How does a small protein hold on to the edge of a β-sheet, where backbone groups that need hydrogen bonds lie among greasy side chains and charged arginines? That is the problem posed by our target, a SecDF P1 head subdomain domain-containing protein from Myxococcia.

Here is the target sequence: MSPRFRSFALRLVSTNPKAQRFSSWESGEIFPLSSRILLSGRHLREVRLLPDVRTGRPLIHLALRAGAKRRFALMTRRHKGRILAIVVGGKVVLAAPIYAQITSGILRIRLQKTQHIRRVYALITGR

We start from this 65-residue minibinder: MVEIIRFKYRAIFKFKSEKELDDFLKKYGNKEVKVSKNEYYKVTGALYVSENGKEVWKAVLKKIK

Co-folded model of the target and the binder:
């Protein structure tokens, strides 16, 4: 029985000026995001809070379920040139341009403030 | 060593190793990053992914000037 993860979504940054607006965790930036959720917490197989090997600062390790891994690879190929937003707790963790297909199904995310990375982890895992 | 990929108001800095990304973030995580004359960025985050079977360590940046 796999853990249930929540408060997590992948969305594209929208060109529609009327799209719902999301603020960021750290940058103060506001993003219009597509209403379509490309992946959600149910597509995650594993979420871990790992220490950075060199610095000891925490990072979030995300692993997709096998079916979602293939879907994500197709989405990142199809949507090259778009900006992918990682949304947790209704706020943007990271918004990054898609420039290459991502096939591993593994994402590791770092934020500037340790308190933010720990809070984001807590929201995804329900802890 | 760093590869820079530009996207209008954003950039990706790609590093060959986790150490290079970490060193970059220590130095520039809270500072303006000058890429060229009149081209300045600020780090907004970092992530690691595997692309085409190769590990890629990225800083994600927003253009500020």

Every structure and outcome here is computed, with verdicts coming from a score for the modelled interface rather than from an experiment.

At the outset, the binder's fourth strand pairs with the target, Ala46 and Tyr48 making backbone hydrogen bonds to target Arg110 and Arg108. Binder Leu47 and Val60 cover target Leu94, while the binder's helix faces target Arg54.

## Round 1

Arg10Lys + Ser50Asp is predicted to bind more tightly than the start. On the fourth strand, Ser50 only grazes the target's Ile102–Ser104 loop, whereas aspartate hydrogen-bonds to the backbone and side chains of target Thr103 and Ser104. On the second strand, lysine keeps arginine's salt bridge to target Glu29 and adds a bond to target Ala95's backbone. We carry both forward, unable yet to divide the credit.

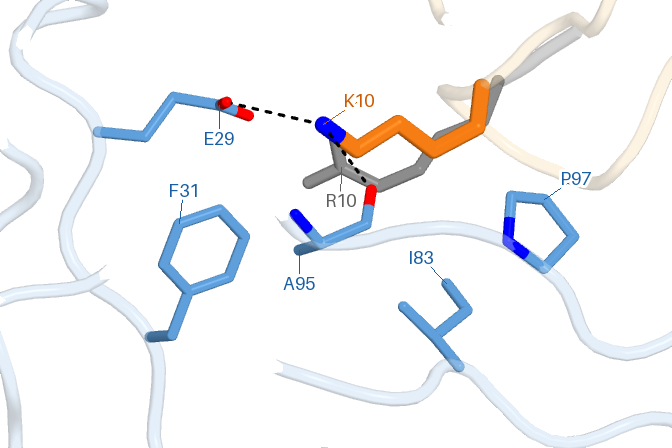
Arg10Lys, with the old side chain gray, the new one orange, and target Glu29, Phe31, Ile83, Ala95 and Pro97 blue. Here and below, any dashes link polar atoms that lie close in one sampled model; the discussion ignores those that don't recur across predictions.

## Round 2

Thr44Ile is expected to help, and it stays. Threonine on the fourth strand touches target Ser27; isoleucine also reaches target Glu26 and Leu94, and its backbone pairs with target Gln112. A greasier side chain probably seats this end of the strand better.

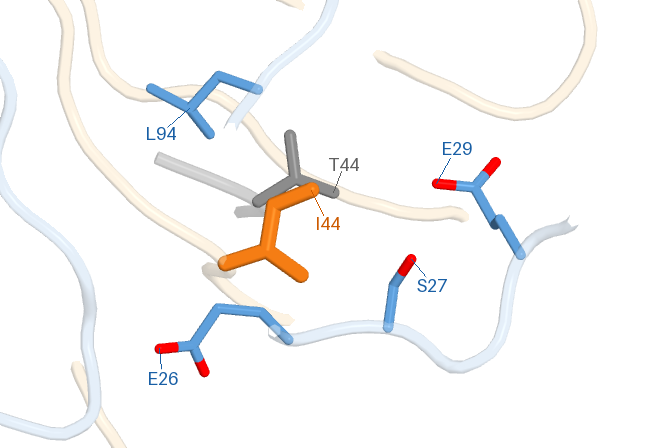
Thr44Ile beside target Glu26, Ser27, Glu29 and Leu94.

## Round 3

With Glu51Met, predicted affinity decreases sharply, so glutamate remains. It ends the fourth strand, resting against target Ala100. The variant cannot be placed reliably on the target, and that modest contact does not explain so large a loss.

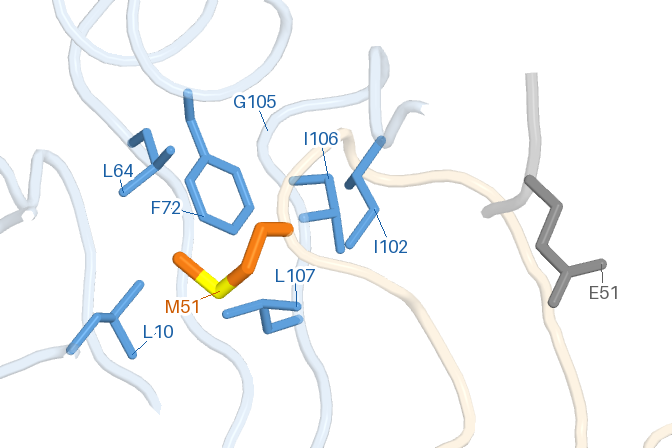
Glu51Met laid onto the earlier pose, with target Leu10, Leu64, Phe72, Ile102, Gly105, Ile106 and Leu107.

## Round 4

Ile44Thr + Tyr48Phe is inferior by the score, and we drop it. Threonine gives up the contacts gained in round 2. Phenylalanine still pairs with target Arg108 but, lacking the hydroxyl, loses tyrosine's hydrogen bond to target Arg110. Either mutation could be responsible.

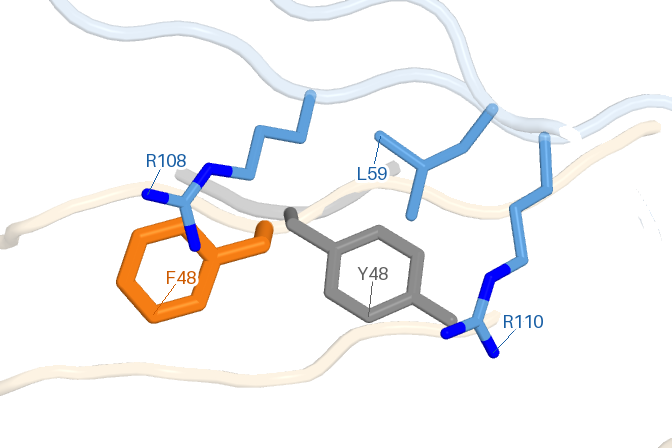
Tyr48Phe with target Leu59, Arg108 and Arg110.

## Round 5

Asn52Ile + Lys62Tyr is predicted to bind far more weakly and is discarded. In the running best, loop residue Asn52 pairs its backbone with target Gln101, while Lys62 on the fifth strand meets target Ser27 and Glu29. Replacing these polar residues leaves no trustworthy model of the complex, so the cause stays open.

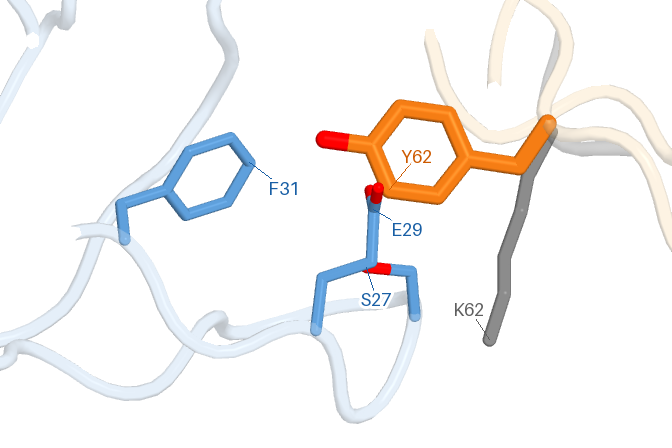
Lys62Tyr overlaid on the earlier pose, near target Ser27, Glu29 and Phe31.

## Round 6

Lys10Asn + Glu51Tyr is expected to hurt badly, and we keep neither. Asparagine cannot reproduce lysine's salt bridge to target Glu29, and tyrosine puts a bulky ring where glutamate meets target Ala100. Again a variant lacking Glu51 finds no convincing placement, although here either mutation may matter.

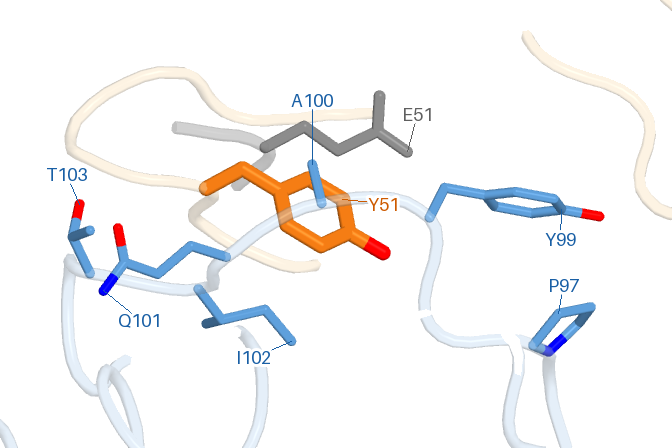
Glu51Tyr on the earlier pose, with target Pro97, Tyr99, Ala100, Gln101, Ile102 and Thr103.

## Round 7

Tyr9Asn is superior by the score and joins the running best. This loop tyrosine has no lasting contact with the target, and asparagine merely brushes target Glu29. The contacts offer no clear explanation.

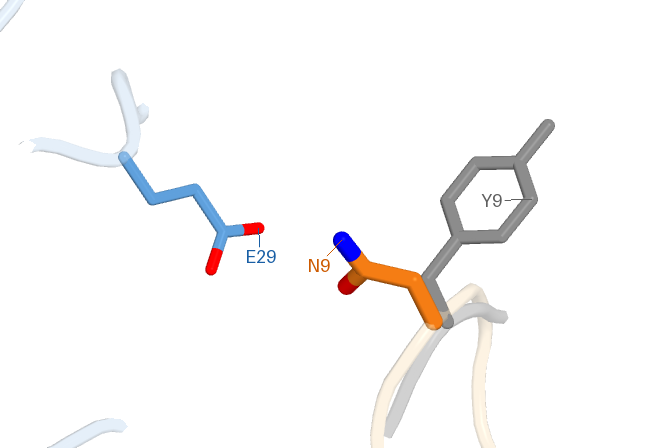
Tyr9Asn near target Glu29.

## Round 8

With Asp50Ser, predicted affinity decreases steeply, so aspartate stays. This reversal isolates half of round 1. Serine still touches target Ser104, but the hydrogen bonds to that residue and target Thr103 vanish. A carboxylate can accept bonds from several backbone amides and hydroxyls at once, which probably explains why it suits this loop.

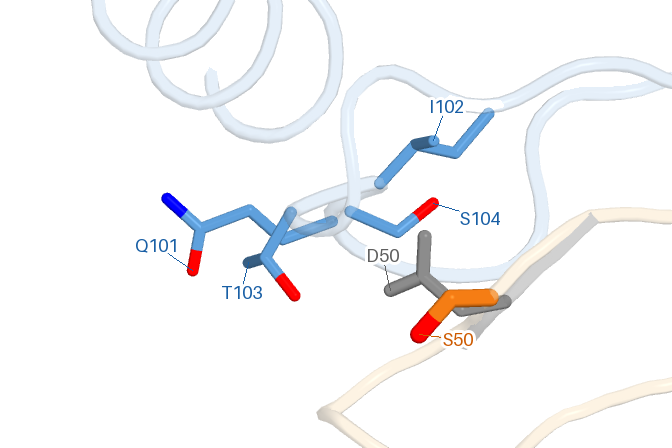
Asp50Ser against target Gln101, Ile102, Thr103 and Ser104.

## Round 9

Gly29Ser + Val43Ile is predicted to bind more tightly, and both are adopted. Binder loop position 29 loses its backbone hydrogen bond to target Gln112, while isoleucine on the fourth strand settles against that glutamine, which valine scarcely reaches. The added packing may outweigh the lost bond.

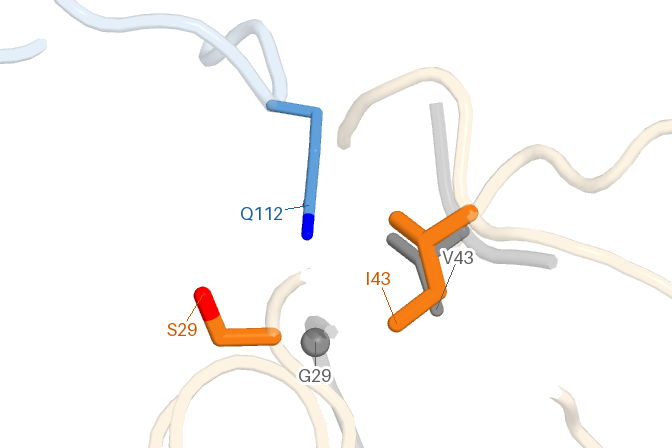
Gly29Ser + Val43Ile around target Gln112.

## Round 10

Asp50Ser, now tried on the new running best, is far inferior by the score and is rejected. The hydrogen bonds to target Thr103 and Ser104 disappear again, and binder Tyr48 loses touch with target Arg110. This suggests that Asp50 steadies the strand beyond its immediate neighbours.

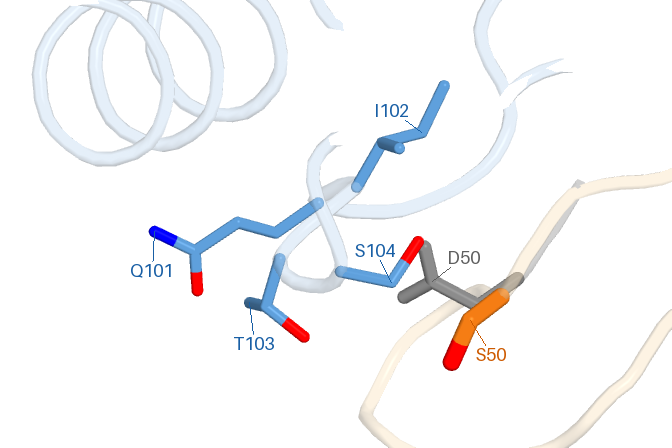
Asp50Ser with target Gln101, Ile102, Thr103 and Ser104.

## Round 11

Ile12Leu + Ala46Asp is expected to hurt considerably, so we leave it behind. On the second strand, position 12 trades target Pro97 for Tyr99. Asp46 keeps its backbone pairing and gains a salt bridge to target Arg110, but binder Tyr48 loses that arginine and binder Ile44 loses target Leu94. A new salt bridge, then, need not mean a better design.

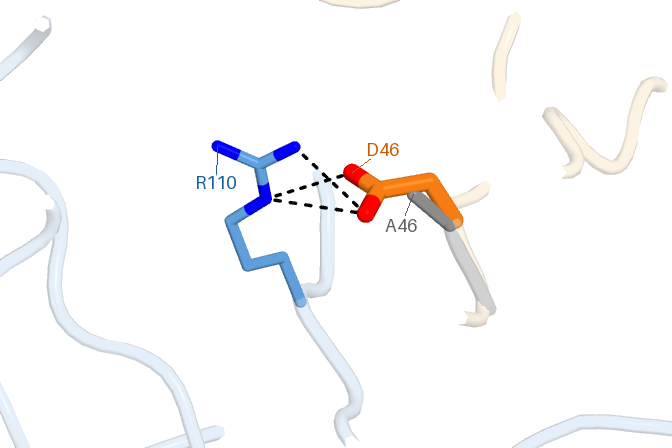
Ala46Asp beside target Arg110.

## Round 12

With Tyr48Gln + Val49Leu, predicted affinity increases, and both go forward. Glutamine preserves the pairing with target Arg108 but releases target Arg110, which now forms a salt bridge with binder Glu18. Leucine, like valine, lies against target Leu107. The gain could reflect either the arginine's new partner or a snugger hydrophobic fit.

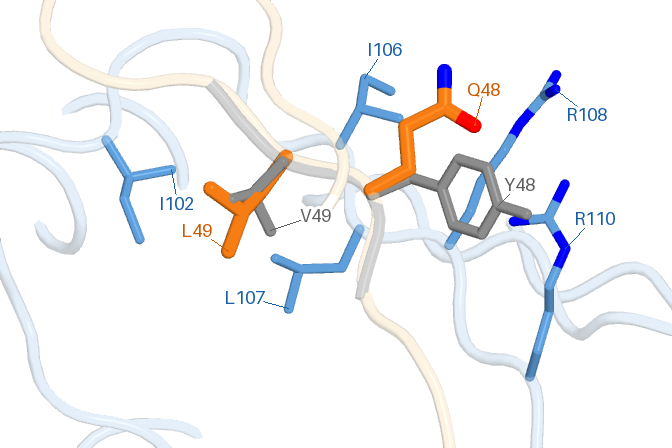
Tyr48Gln + Val49Leu with target Ile102, Ile106, Leu107, Arg108 and Arg110.

## Round 13

Gly45Trp is predicted to bind much more weakly, and glycine remains. It sits within the pairing strand, just touching target Leu94 and Arg110 through Gln112. The variant has no dependable bound structure, most likely because an indole ring finds no room there.

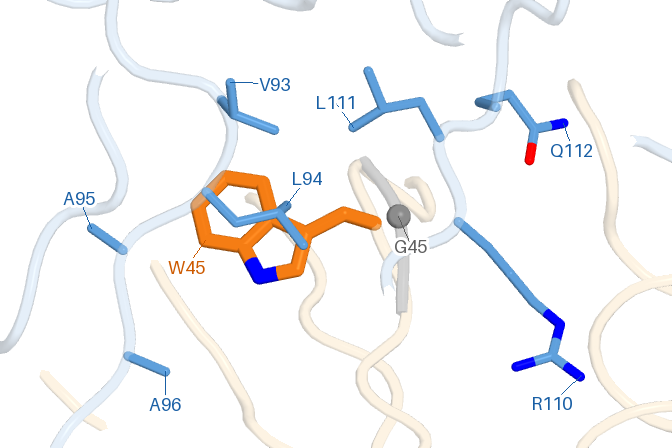
Gly45Trp laid onto the earlier pose, among target Val93, Leu94, Ala95, Ala96, Arg110, Leu111 and Gln112.

## Round 14

Asp23Glu leaves predicted affinity essentially unchanged, so the running best stands. The helix aspartate forms a salt bridge with target Arg54, whereas glutamate makes no persistent contact. That bridge seems to contribute little.

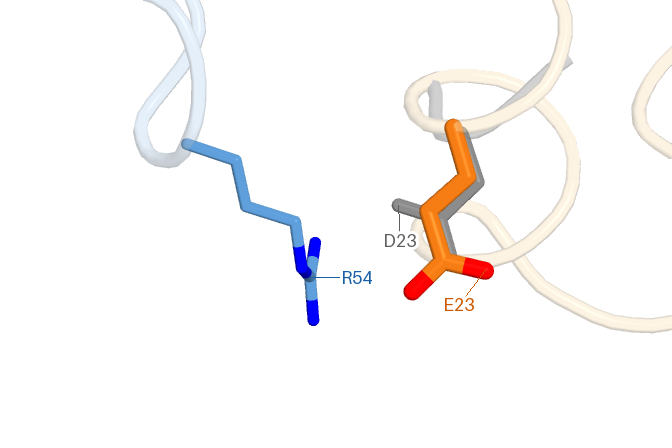
Asp23Glu near target Arg54.

## Round 15

Ile43Asn + Gly53Leu is greatly inferior by the score and is set aside. In the running best, Ile43 lightly touches target Gln112, and the backbone of Gly53 bonds to target Thr103. Asparagine may weaken the strand, or leucine strain the loop, but the variant's placement is too uncertain to tell.

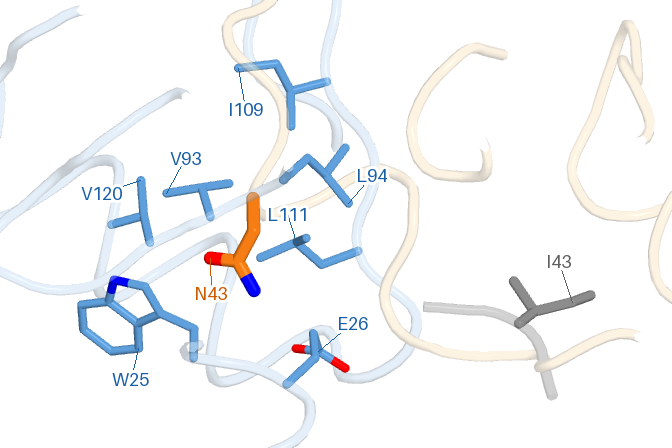
Ile43Asn on the earlier pose, with target Trp25, Glu26, Val93, Leu94, Ile109, Leu111 and Val120.

## Round 16

Glu18Arg + Leu47Gln is expected to hurt severely, and neither is kept. The first turns the helix's salt-bridge partner for target Arg110 into a like charge; the second puts a polar amide where leucine covers target Leu94. Both are plausible causes, with no reliable complex to distinguish them.

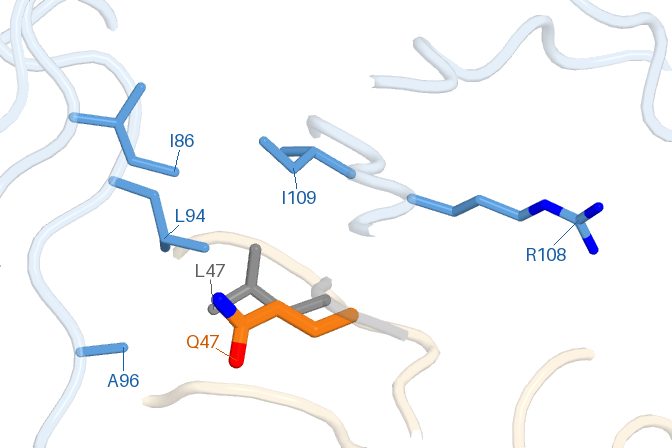
Leu47Gln with target Ile86, Leu94, Ala96, Arg108 and Ile109.

## Round 17

Asp23Tyr + Tyr28Lys is about level by the score and is not adopted. These helix positions surrender the salt bridge to target Arg54 and a glancing contact with target Gln112, and neither new side chain engages steadily. Again the bridge looks dispensable.

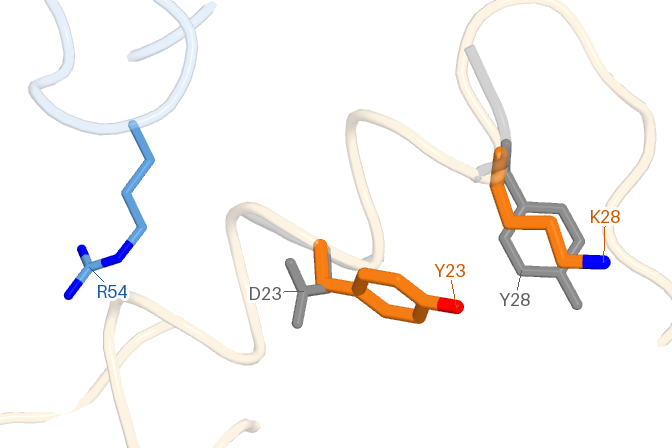
Asp23Tyr + Tyr28Lys with target Arg54.

## Round 18

Leu49Phe is predicted to bind more weakly, so leucine stays. The ring retains target Leu107 and adds target Ile102, while binder Lys62 slips away from target Glu29. The contacts do not readily explain the loss, though the ring may be too bulky.

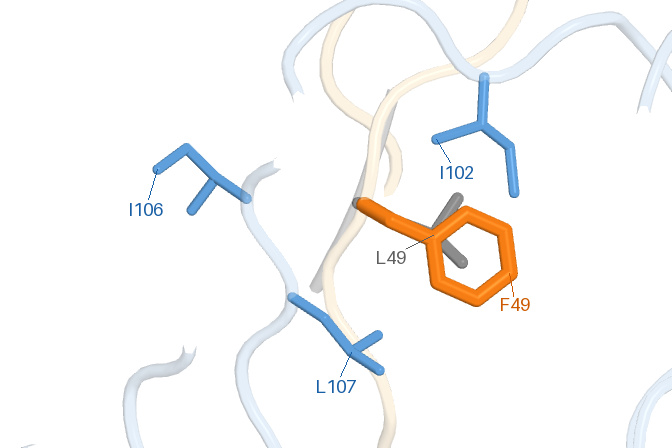
Leu49Phe against target Ile102, Ile106 and Leu107.

## What this target wants

The overall best is the round 12 design, carrying Tyr9Asn + Arg10Lys + Gly29Ser + Val43Ile + Thr44Ile + Tyr48Gln + Val49Leu + Ser50Asp. Its interface is confidently modelled, and it is predicted to bind far more tightly than the start.

Here is its sequence: MVEIIRFKNKAIFKFKSEKELDDFLKKYSNKEVKVSKNEYYKIIGALQLDENGKEVWKAVLKKIK

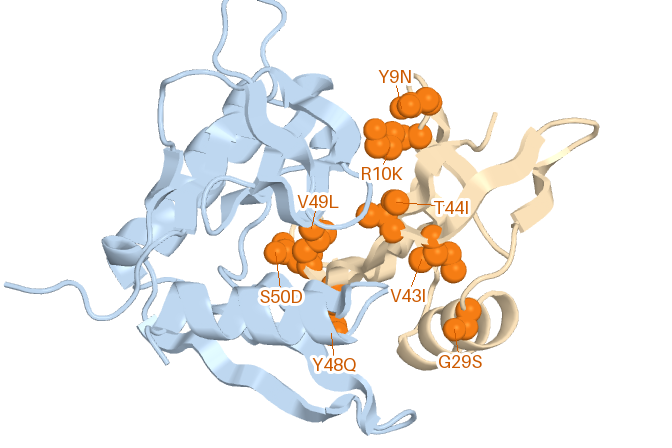
The whole final complex, with the target pale blue, the binder pale orange, and side chains that differ from the start as orange spheres.

The predictions favor a binder strand whose backbone at positions 44, 46 and 48 pairs with target Gln112, Arg110 and Arg108. The clearest side-chain preference is aspartate at 50, bonded to target Thr103 and Ser104. Aliphatic residues suit the greasy surface, with Ile44 and Leu47 over target Leu94, and leucine rather than phenylalanine at 49 against target Leu107. The predictions also favor keeping glycine at 45 and glutamate at 51, and choosing asparagine over tyrosine at 9.

Around that strand, binder Lys10 pairs with target Glu29, and binder Glu18 and Asp22 with target Arg110, though none of these bridges is tested alone; binder position 23 tolerates change. What the predictions discourage most clearly is bulk at 45 or removing the carboxylate at 50 or 51. On the weaker evidence of paired mutations, they also caution against aspartate at 46, a polar residue at 47, and hydrophobic replacements in the binder loop at 52 and 53.